# Side-chain swaps in a minibinder against a Paraburkholderia hydrolase

The starting design was a 63-residue helical minibinder, modelled with its first and third helices against a HAD-IA family hydrolase from Paraburkholderia.

Target sequence: MTMNHPLYDRAPVFDALLFDMDGTLVDSRSAVERTWRYWTTQHGLDFQAVVSAAQGRRTRDTVELFCPPGVNALQEADNLERRELADKGGIMPIEGAGALLAALPATRWAVVTSAGKALAHHRLGEAGLPIPQVLITAEMVSRGKPSPEGFLRAARQLRVDAARCLVFEDAPAGIAAARAAKATVIAITGAHAQHQSLDALSTPNFTCMCAESTPDGIRIAGLPI

Starting binder sequence: GVSEKKLRPLVEFIAFELEQQGVSVSEATIKKEARKFLKSFKAKNSPRFTKDLERLIEKVKSQ

The predicted pose of the binder on its target:
């Protein structure tokens, strides 16, 4: 397919694309729900309150917030992360993700995830998606989303300005992080159980998008403008 | 006393939740109320913590 179509000639150009993982590149909803249902049942916590607050956040940050008095939050988070890594199956790519990533030069995209490194490698691998050259994980930041730290680190490693990047995200904390980094953000909604109103322009998946590498950056058509 | 390790994440969480609702409250006010909450809620009752947190957010919102 050629990129000479008039629509592509007017498509916006970004220096790089930055991707959240869970809910954005991979559908991991059932695995995430199993993790938090286990932990909240173990401690008698309200599942919906915890899983809602956990969206886009590091496991350790959610555990620290809700961990009962007298329980070692660091140990709980470590145990949960091991449980997440051992939890097999149910990870699928978000439709169109593989094709979009394959169209991008390796130096022009990154993944910024609240997951740990081992879990990120596992879930990307299970979904059949490539491991990026720049992968920012929970261990690499001092502050998780909604802090922009992860997106800023990714942009720095790609040697681009985050303000010239496009971020794909699915969660309020991640959208806030992208905006704090001054990036353009598009929400991906295809992994959500029902219509969810996010404070961002949104699309269900990547199937309507086409990307072309140019000397000025990545031209991408099919965004929900 | 109140642990700074528990206070900071709570303050940041409340600030984020209020910002998502379009509500502006100073960090000093959030920190004051969160500190009072943690000081008074040294209780061992985990199931009530999530409901008490919802009440804290509403209390801060009304300031």

All structures and binding outcomes here were computer predictions from a model's assessment of the interface, not measurements.

Along binder helix 1, K6 hydrogen-bonded to the backbone of target E64 and C67, and E12 formed a salt bridge with target R143. L10 rested on target L65, F13 on target A53 and L65, and F16 on a nonpolar patch formed by target P146, P172, A173 and A176. From binder helix 3, F49 met target F66, while T50 lay against target D46, A49 and F66.

Each variant carried swaps in the binder and was compared with its parent sequence, the best design up to that point.

## F16->K and T50->N

With F16->K and T50->N, the binder was predicted to bind less strongly. The variant could not be placed reliably, so its contacts were unknown. Lysine plausibly suited the proline and alanine patch around F16 poorly, although the loss of threonine's methyl group near target F66 may also have mattered. Neither swap was kept.

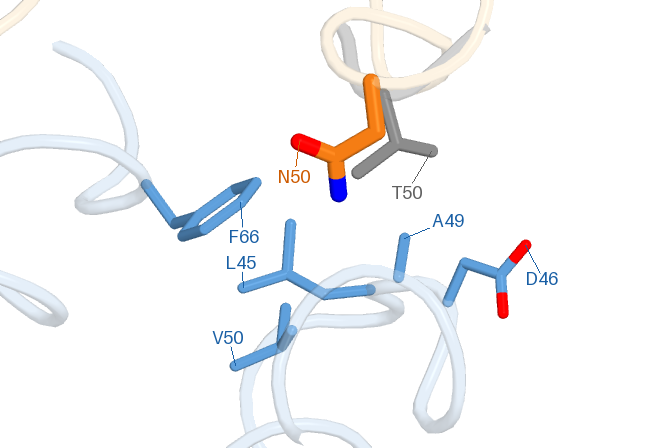
T50->N laid onto the earlier pose near target D46, A49 and F66, with the old side chain gray, the new one orange and target residues blue. In every panel, a dashed line is a polar contact in that particular model; only those that persist from model to model count as bonds in the text.

## K5->R and S46->H

K5->R and S46->H left the predicted hold on the target far tighter. In helix 1, K5 had only grazed target E64, whereas R5 formed a salt bridge with it. In helix 3, the marginal contacts of S46 gave way to a histidine that lay against target L45, C67 and P68 and hydrogen-bonded to the backbone of target F66.

Binder F13, A43 and L53 gained contacts with target R57, P69 and F66, respectively, while K6 lost its bond to target E64. Both larger side chains appeared to close gaps, though their contributions could not be separated. This variant became the parent sequence.

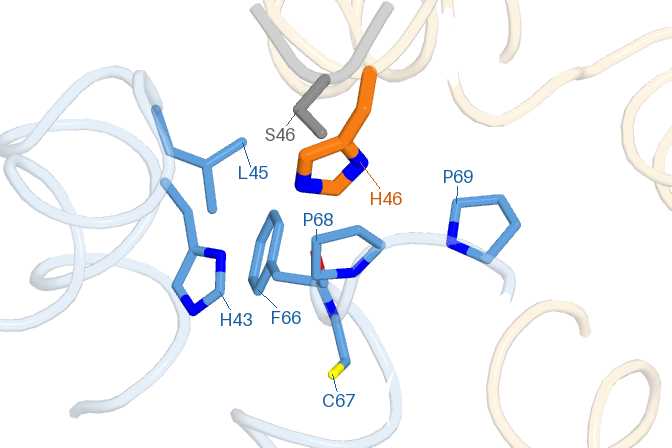
S46->H beside target L45, F66, C67 and P68.

## F16->L and F49->M

When it came to F16->L and F49->M, predicted binding became far worse. No dependable arrangement of the complex emerged. Both swaps preserved hydrophobicity but removed a ring, one from the patch around target P172 and one from beside target F66, suggesting that shape mattered at one or both sites. The parent sequence was retained.

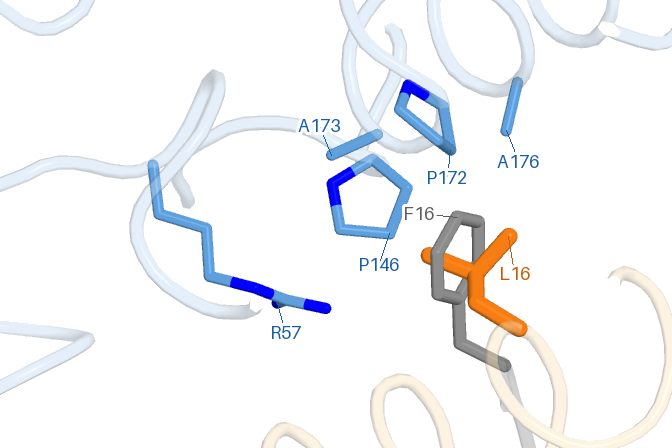
F16->L near target P146, P172, A173 and A176.

## F16->L and A43->Y

With F16->L and A43->Y in place, the binder was predicted to fall far short of its parent. Its position on the target was again uncertain. Tyrosine may have crowded the spot where binder loop residue A43 met target P69, but the recurrence of F16->L cast suspicion on leucine as a substitute for the ring. Both swaps were discarded.

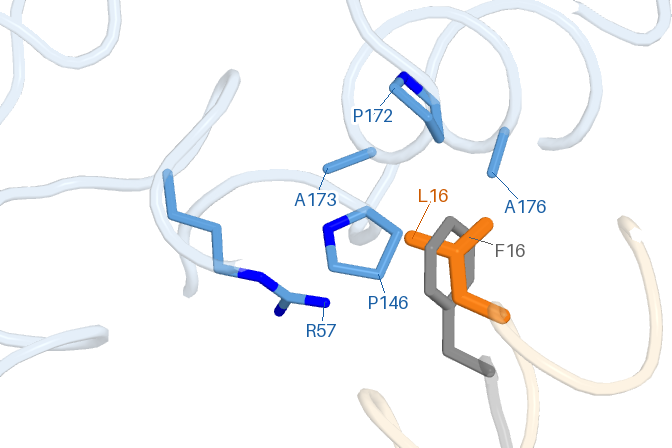
F16->L with target R57, P146, P172, A173 and A176.

## H46->S and T50->S

H46->S and T50->S rendered the binder less potent in predicted binding. S46 merely brushed target G44 and L45, lacking histidine's packing and backbone hydrogen bond. S50 still met target D46 but no longer A49 or F66, and binder A43 parted from target P69. The smaller side chains probably left helix 3 less well seated, and neither was carried forward.

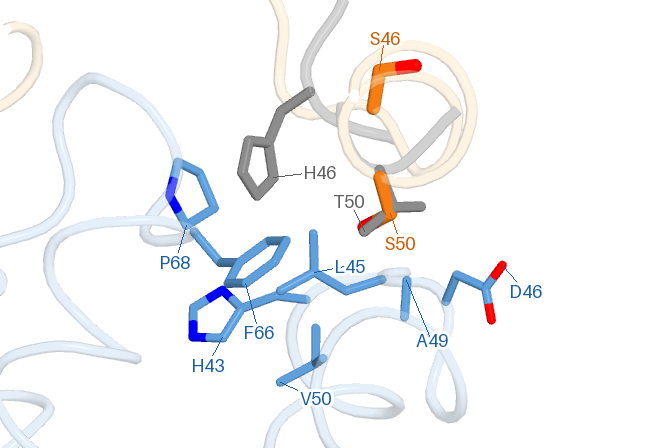
T50->S and H46->S among target L45, D46, A49, F66 and P68.

## L10->A

For L10->A, the computed change in binding was a large decrease. Leucine had rested on target L65, which alanine scarcely reached. Binder A43, H46 and L53 also lost their respective contacts with target P69, C67 and F66. This lone swap isolated the importance of L10, and the distant losses suggested that its nonpolar bulk on helix 1 helped to position helix 3 as well. Leucine was retained.

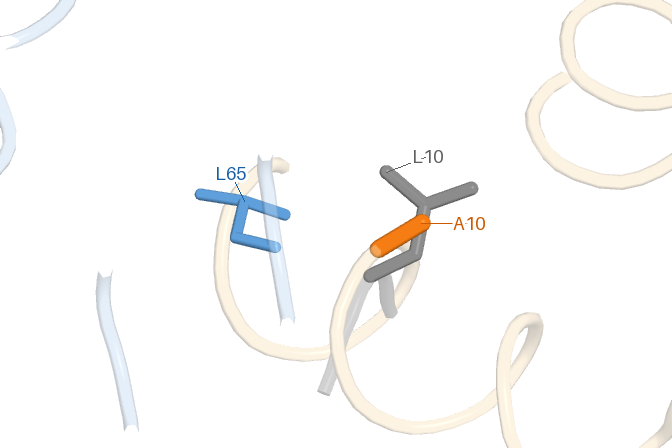
L10->A opposite target L65.

## V23->A and T50->A

After V23->A and T50->A, the binder was expected to bind less strongly. Binder loop position 23 had no persistent contact before or after, while A50 gave up threonine's contacts with target D46, A49 and F66.

The binder shifted, bringing its F37 and F41 onto target F66 and its F49 onto target P69. Meanwhile, H46 lost target L45 and its backbone hydrogen bond, and A43 lost target P69. The new aromatic contacts apparently did not compensate, and the parent sequence stood.

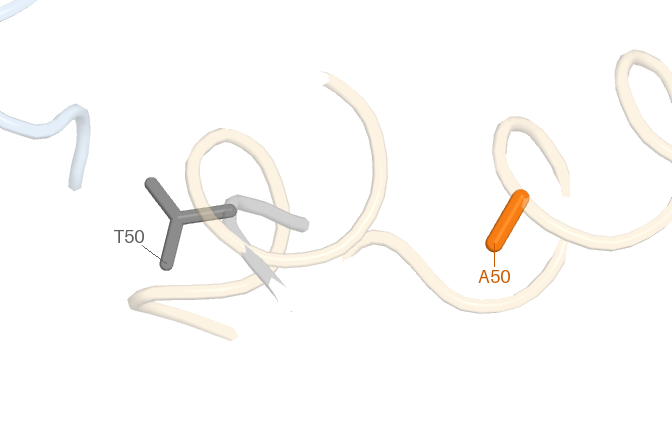
T50->A with the old binder laid onto the new pose and no target residue near enough to draw.

## R8->D and H46->V

R8->D and H46->V left the modelled hold looser. In helix 1, R8 had sat near the similarly charged target R143, whereas D8 made no lasting contact. V46 kept only target P68 among histidine's partners, and its side chain could not form a hydrogen bond. Binder F41 gained target P69, but F13, A43 and L53 lost target R57, P69 and F66, respectively. Any relief of repulsion seemed to be outweighed, and neither swap was kept.

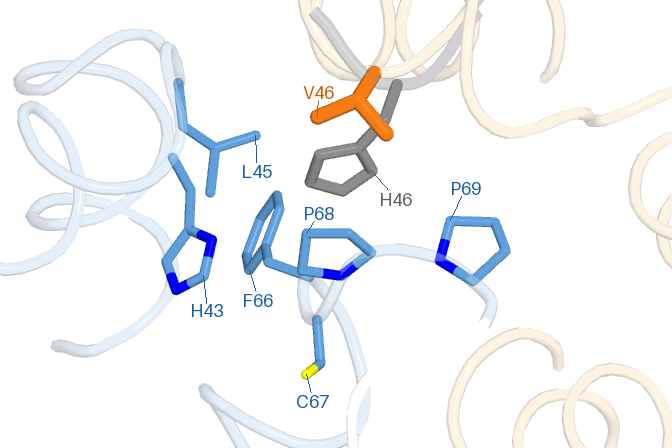
H46->V beside target L45, F66, C67 and P68.

## A43->G and F49->M

In the case of A43->G and F49->M, predicted binding worsened. Glycine lost the loop's contact with target P69, and M49 lay on target L45 instead of F66. Binder H46 also lost target L45 and C67 and its backbone hydrogen bond. A more flexible loop, a displaced side chain or both may have unsettled the histidine. The parent sequence was unchanged.

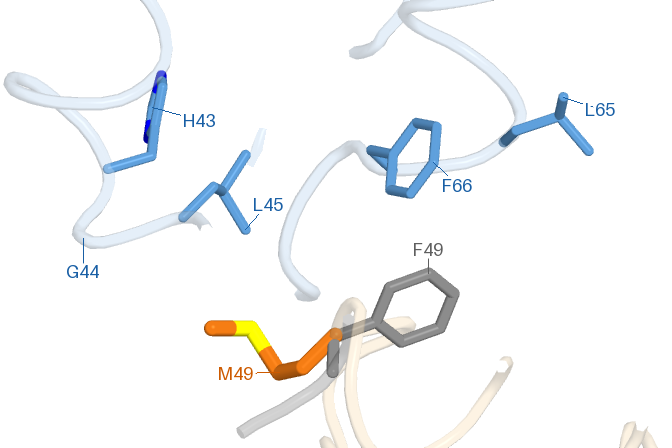
F49->M near target L45, L65 and F66.

## K6->R and E27->R

Carrying K6->R and E27->R, the binder was predicted to outperform its parent. K6 had been only lightly in touch with target E64 and C67, whereas R6 hydrogen-bonded to the C67 backbone. Position 27, in binder helix 2, made no stable contact in either form. Binder H46 exchanged target C67 for P69, while T50 lost target D46 and L53 lost target F66. Either the new bond or the more positive overall charge might have helped. Both swaps entered the parent sequence.

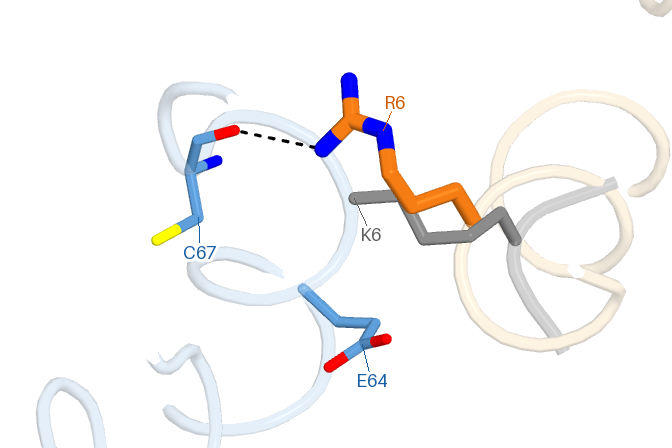
K6->R beside target E64 and C67.

## R6->Q and F16->W

R6->Q and F16->W made the binder far less potent in modelled binding. The prediction did not settle on a trustworthy pose. Tryptophan may have been too large for the patch around target P172, and the shorter, neutral glutamine may have failed to reach the target C67 backbone, but no contacts were available to test either idea. Both were dropped.

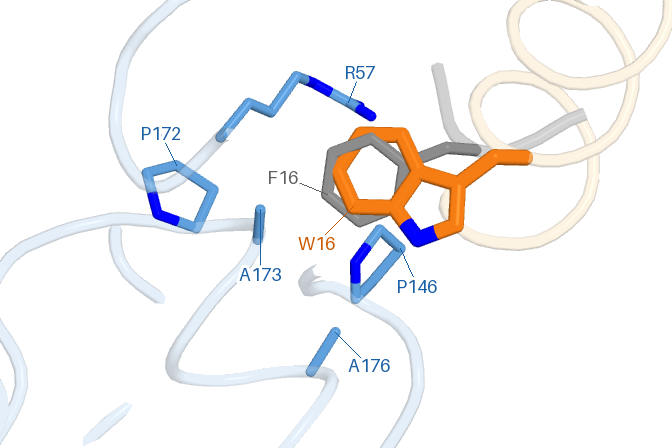
F16->W near target P146, P172, A173 and A176.

## F16->Y and Q20->S

Given F16->Y and Q20->S, the binder was predicted to bind far less strongly. Its placement was again unresolved. Q20, a turn along helix 1 from F16, had only skimmed target P172 and A176. A tyrosine hydroxyl could have been costly to bury on this nonpolar surface, although an effect of the serine could not be excluded. The parent sequence was kept.

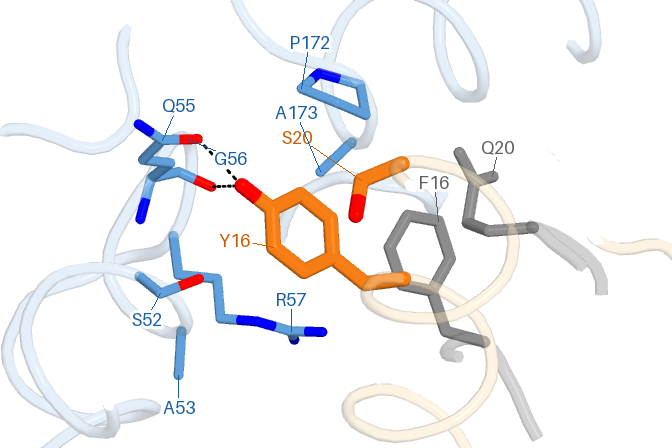
F16->Y and Q20->S near target A53, R57, P172 and A173.

## F13->Y and F16->V

F13->Y and F16->V left the predicted grip far looser. Y13 retained target A53 and L65 and added R57, while V16 retained target P146, P172 and A173 but lost A176. Binder E12, Q20 and T50 gained target P146, P172 and D46, respectively, and P9 lost target E64. These contacts did not readily explain so large a decline, though valine presumably covered the patch less fully than a ring. Neither swap was adopted.

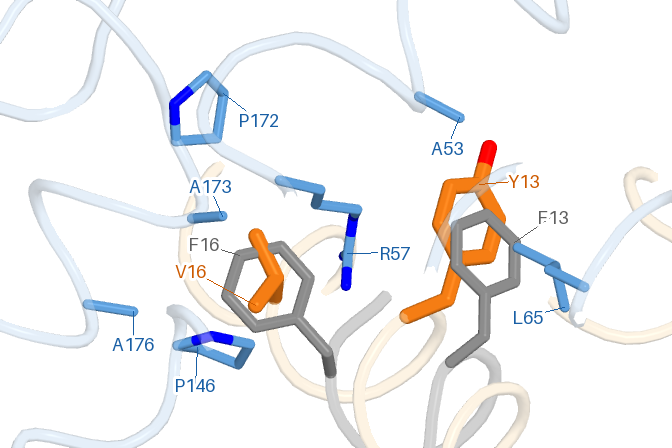
F16->V and F13->Y among target A53, R57, L65, P146, P172 and A176.

## P9->A and E12->D

As for P9->A and E12->D, predicted binding improved. Both positions kept their partners, with A9 against target E64 and D12 salt-bridged to target R143. Binder L53 regained target F66, while R27 came near the like charge of target R143. Alanine restored a backbone amide hydrogen and may have steadied helix 1, but its effect could not be separated from that of the shorter acid. The variant became the parent sequence.

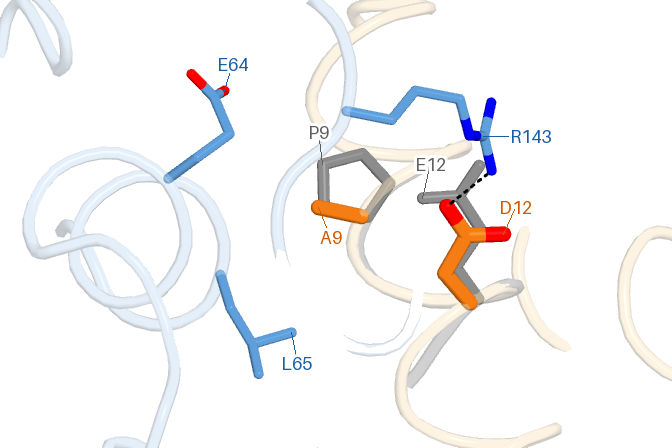
P9->A and E12->D with target E64, L65 and R143.

## I14->V

With I14->V in place, the binder roughly matched its parent in predicted binding. Neither residue at this helix 1 position engaged the target consistently, which probably explained why a slightly smaller branched side chain mattered so little. Isoleucine stayed.

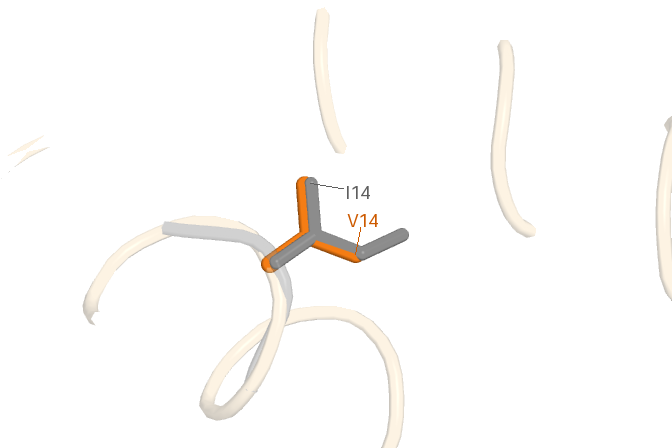
I14->V, with no target residue close enough to be shown.

## A9->Y and F13->D

A9->Y and F13->D rendered the design a far weaker predicted binder. No reliable pose was obtained. Aspartate put a charge where F13 had covered the nonpolar target A53 and L65, and tyrosine added bulk where A9 had met target E64. Either could have disrupted helix 1 at the interface, and both were discarded.

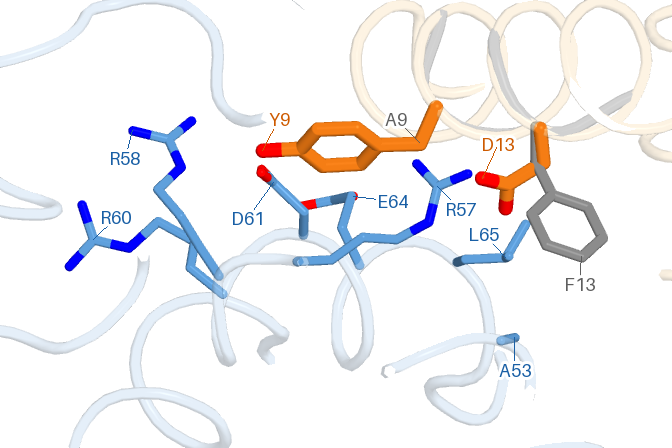
A9->Y and F13->D laid onto the earlier pose near target A53, R57, E64 and L65.

## R6->K

For R6->K, the predicted change in binding was an increase. In this parent, R6 hydrogen-bonded to the backbone of target L65 and C67, and lysine did the same, while binder A9 gained a contact with target L65. The slimmer side chain may have allowed a closer fit. The result also suggested that the earlier gain from K6->R with E27->R had depended on position 27 or on the surrounding sequence. Lysine was carried forward.

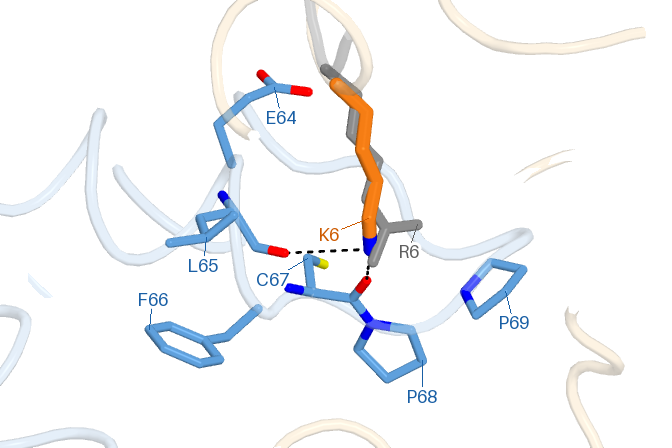
R6->K beside target E64, L65, F66 and C67.

## R5->K and F49->L

With R5->K and F49->L, the binder was expected to bind less strongly. R5 had lain against target E64 and L74 and formed a salt bridge with E64, whereas K5 only touched E64. L49 still met target F66. Binder T50 regained target D46, but A9 lost target L65 and H46 lost target P69. The missing salt bridge and the missing ring were both plausible causes, and neither swap was kept.

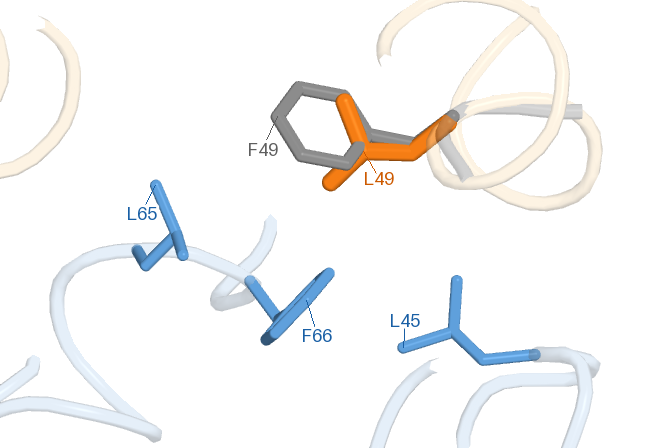
F49->L near target L45, L65 and F66.

## The resulting design

The best design overall was the R6->K variant, which differed from the start by K5->R, P9->A, E12->D, E27->R and S46->H. It was predicted to bind far better than the starting design, and its interface was modelled with confidence.

Final binder sequence: GVSERKLRALVDFIAFELEQQGVSVSRATIKKEARKFLKSFKAKNHPRFTKDLERLIEKVKSQ

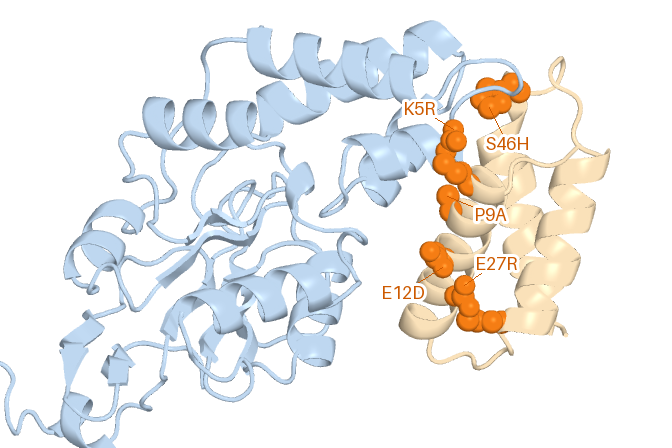
The final complex, with the target pale blue, the binder pale orange and side chains that differ from the start as orange spheres.

## What the predictions favored

On binder helix 1, the predictions favored a nonpolar ridge, with leucine at 10 against target L65, phenylalanine at 13 against target A53 and L65, and phenylalanine at 16 on the patch around target P172. Beside it, they favored arginine at 5 to pair with target E64, lysine at 6 to bond to the target backbone, and a small alanine at 9. Binder D12 and R27 arrived in beneficial pairs, but neither was among the final interface contacts.

On binder helix 3, the preferred arrangement surrounded target F66. Histidine at 46 combined packing with a backbone hydrogen bond, and F49, T50 and L53 supplied nonpolar contact, while alanine at loop position 43 met target P69.

The clearest change to avoid was shortening binder L10 to alanine, which was tested alone. From paired swaps, the predictions also argued against placing a charge at 13, removing the ring at 49, or shrinking the side chains at 46 and 50. Every variant that replaced F16 fared worse, whether the replacement was charged, aliphatic or aromatic, suggesting that this patch called for the particular size and nonpolar ring of phenylalanine.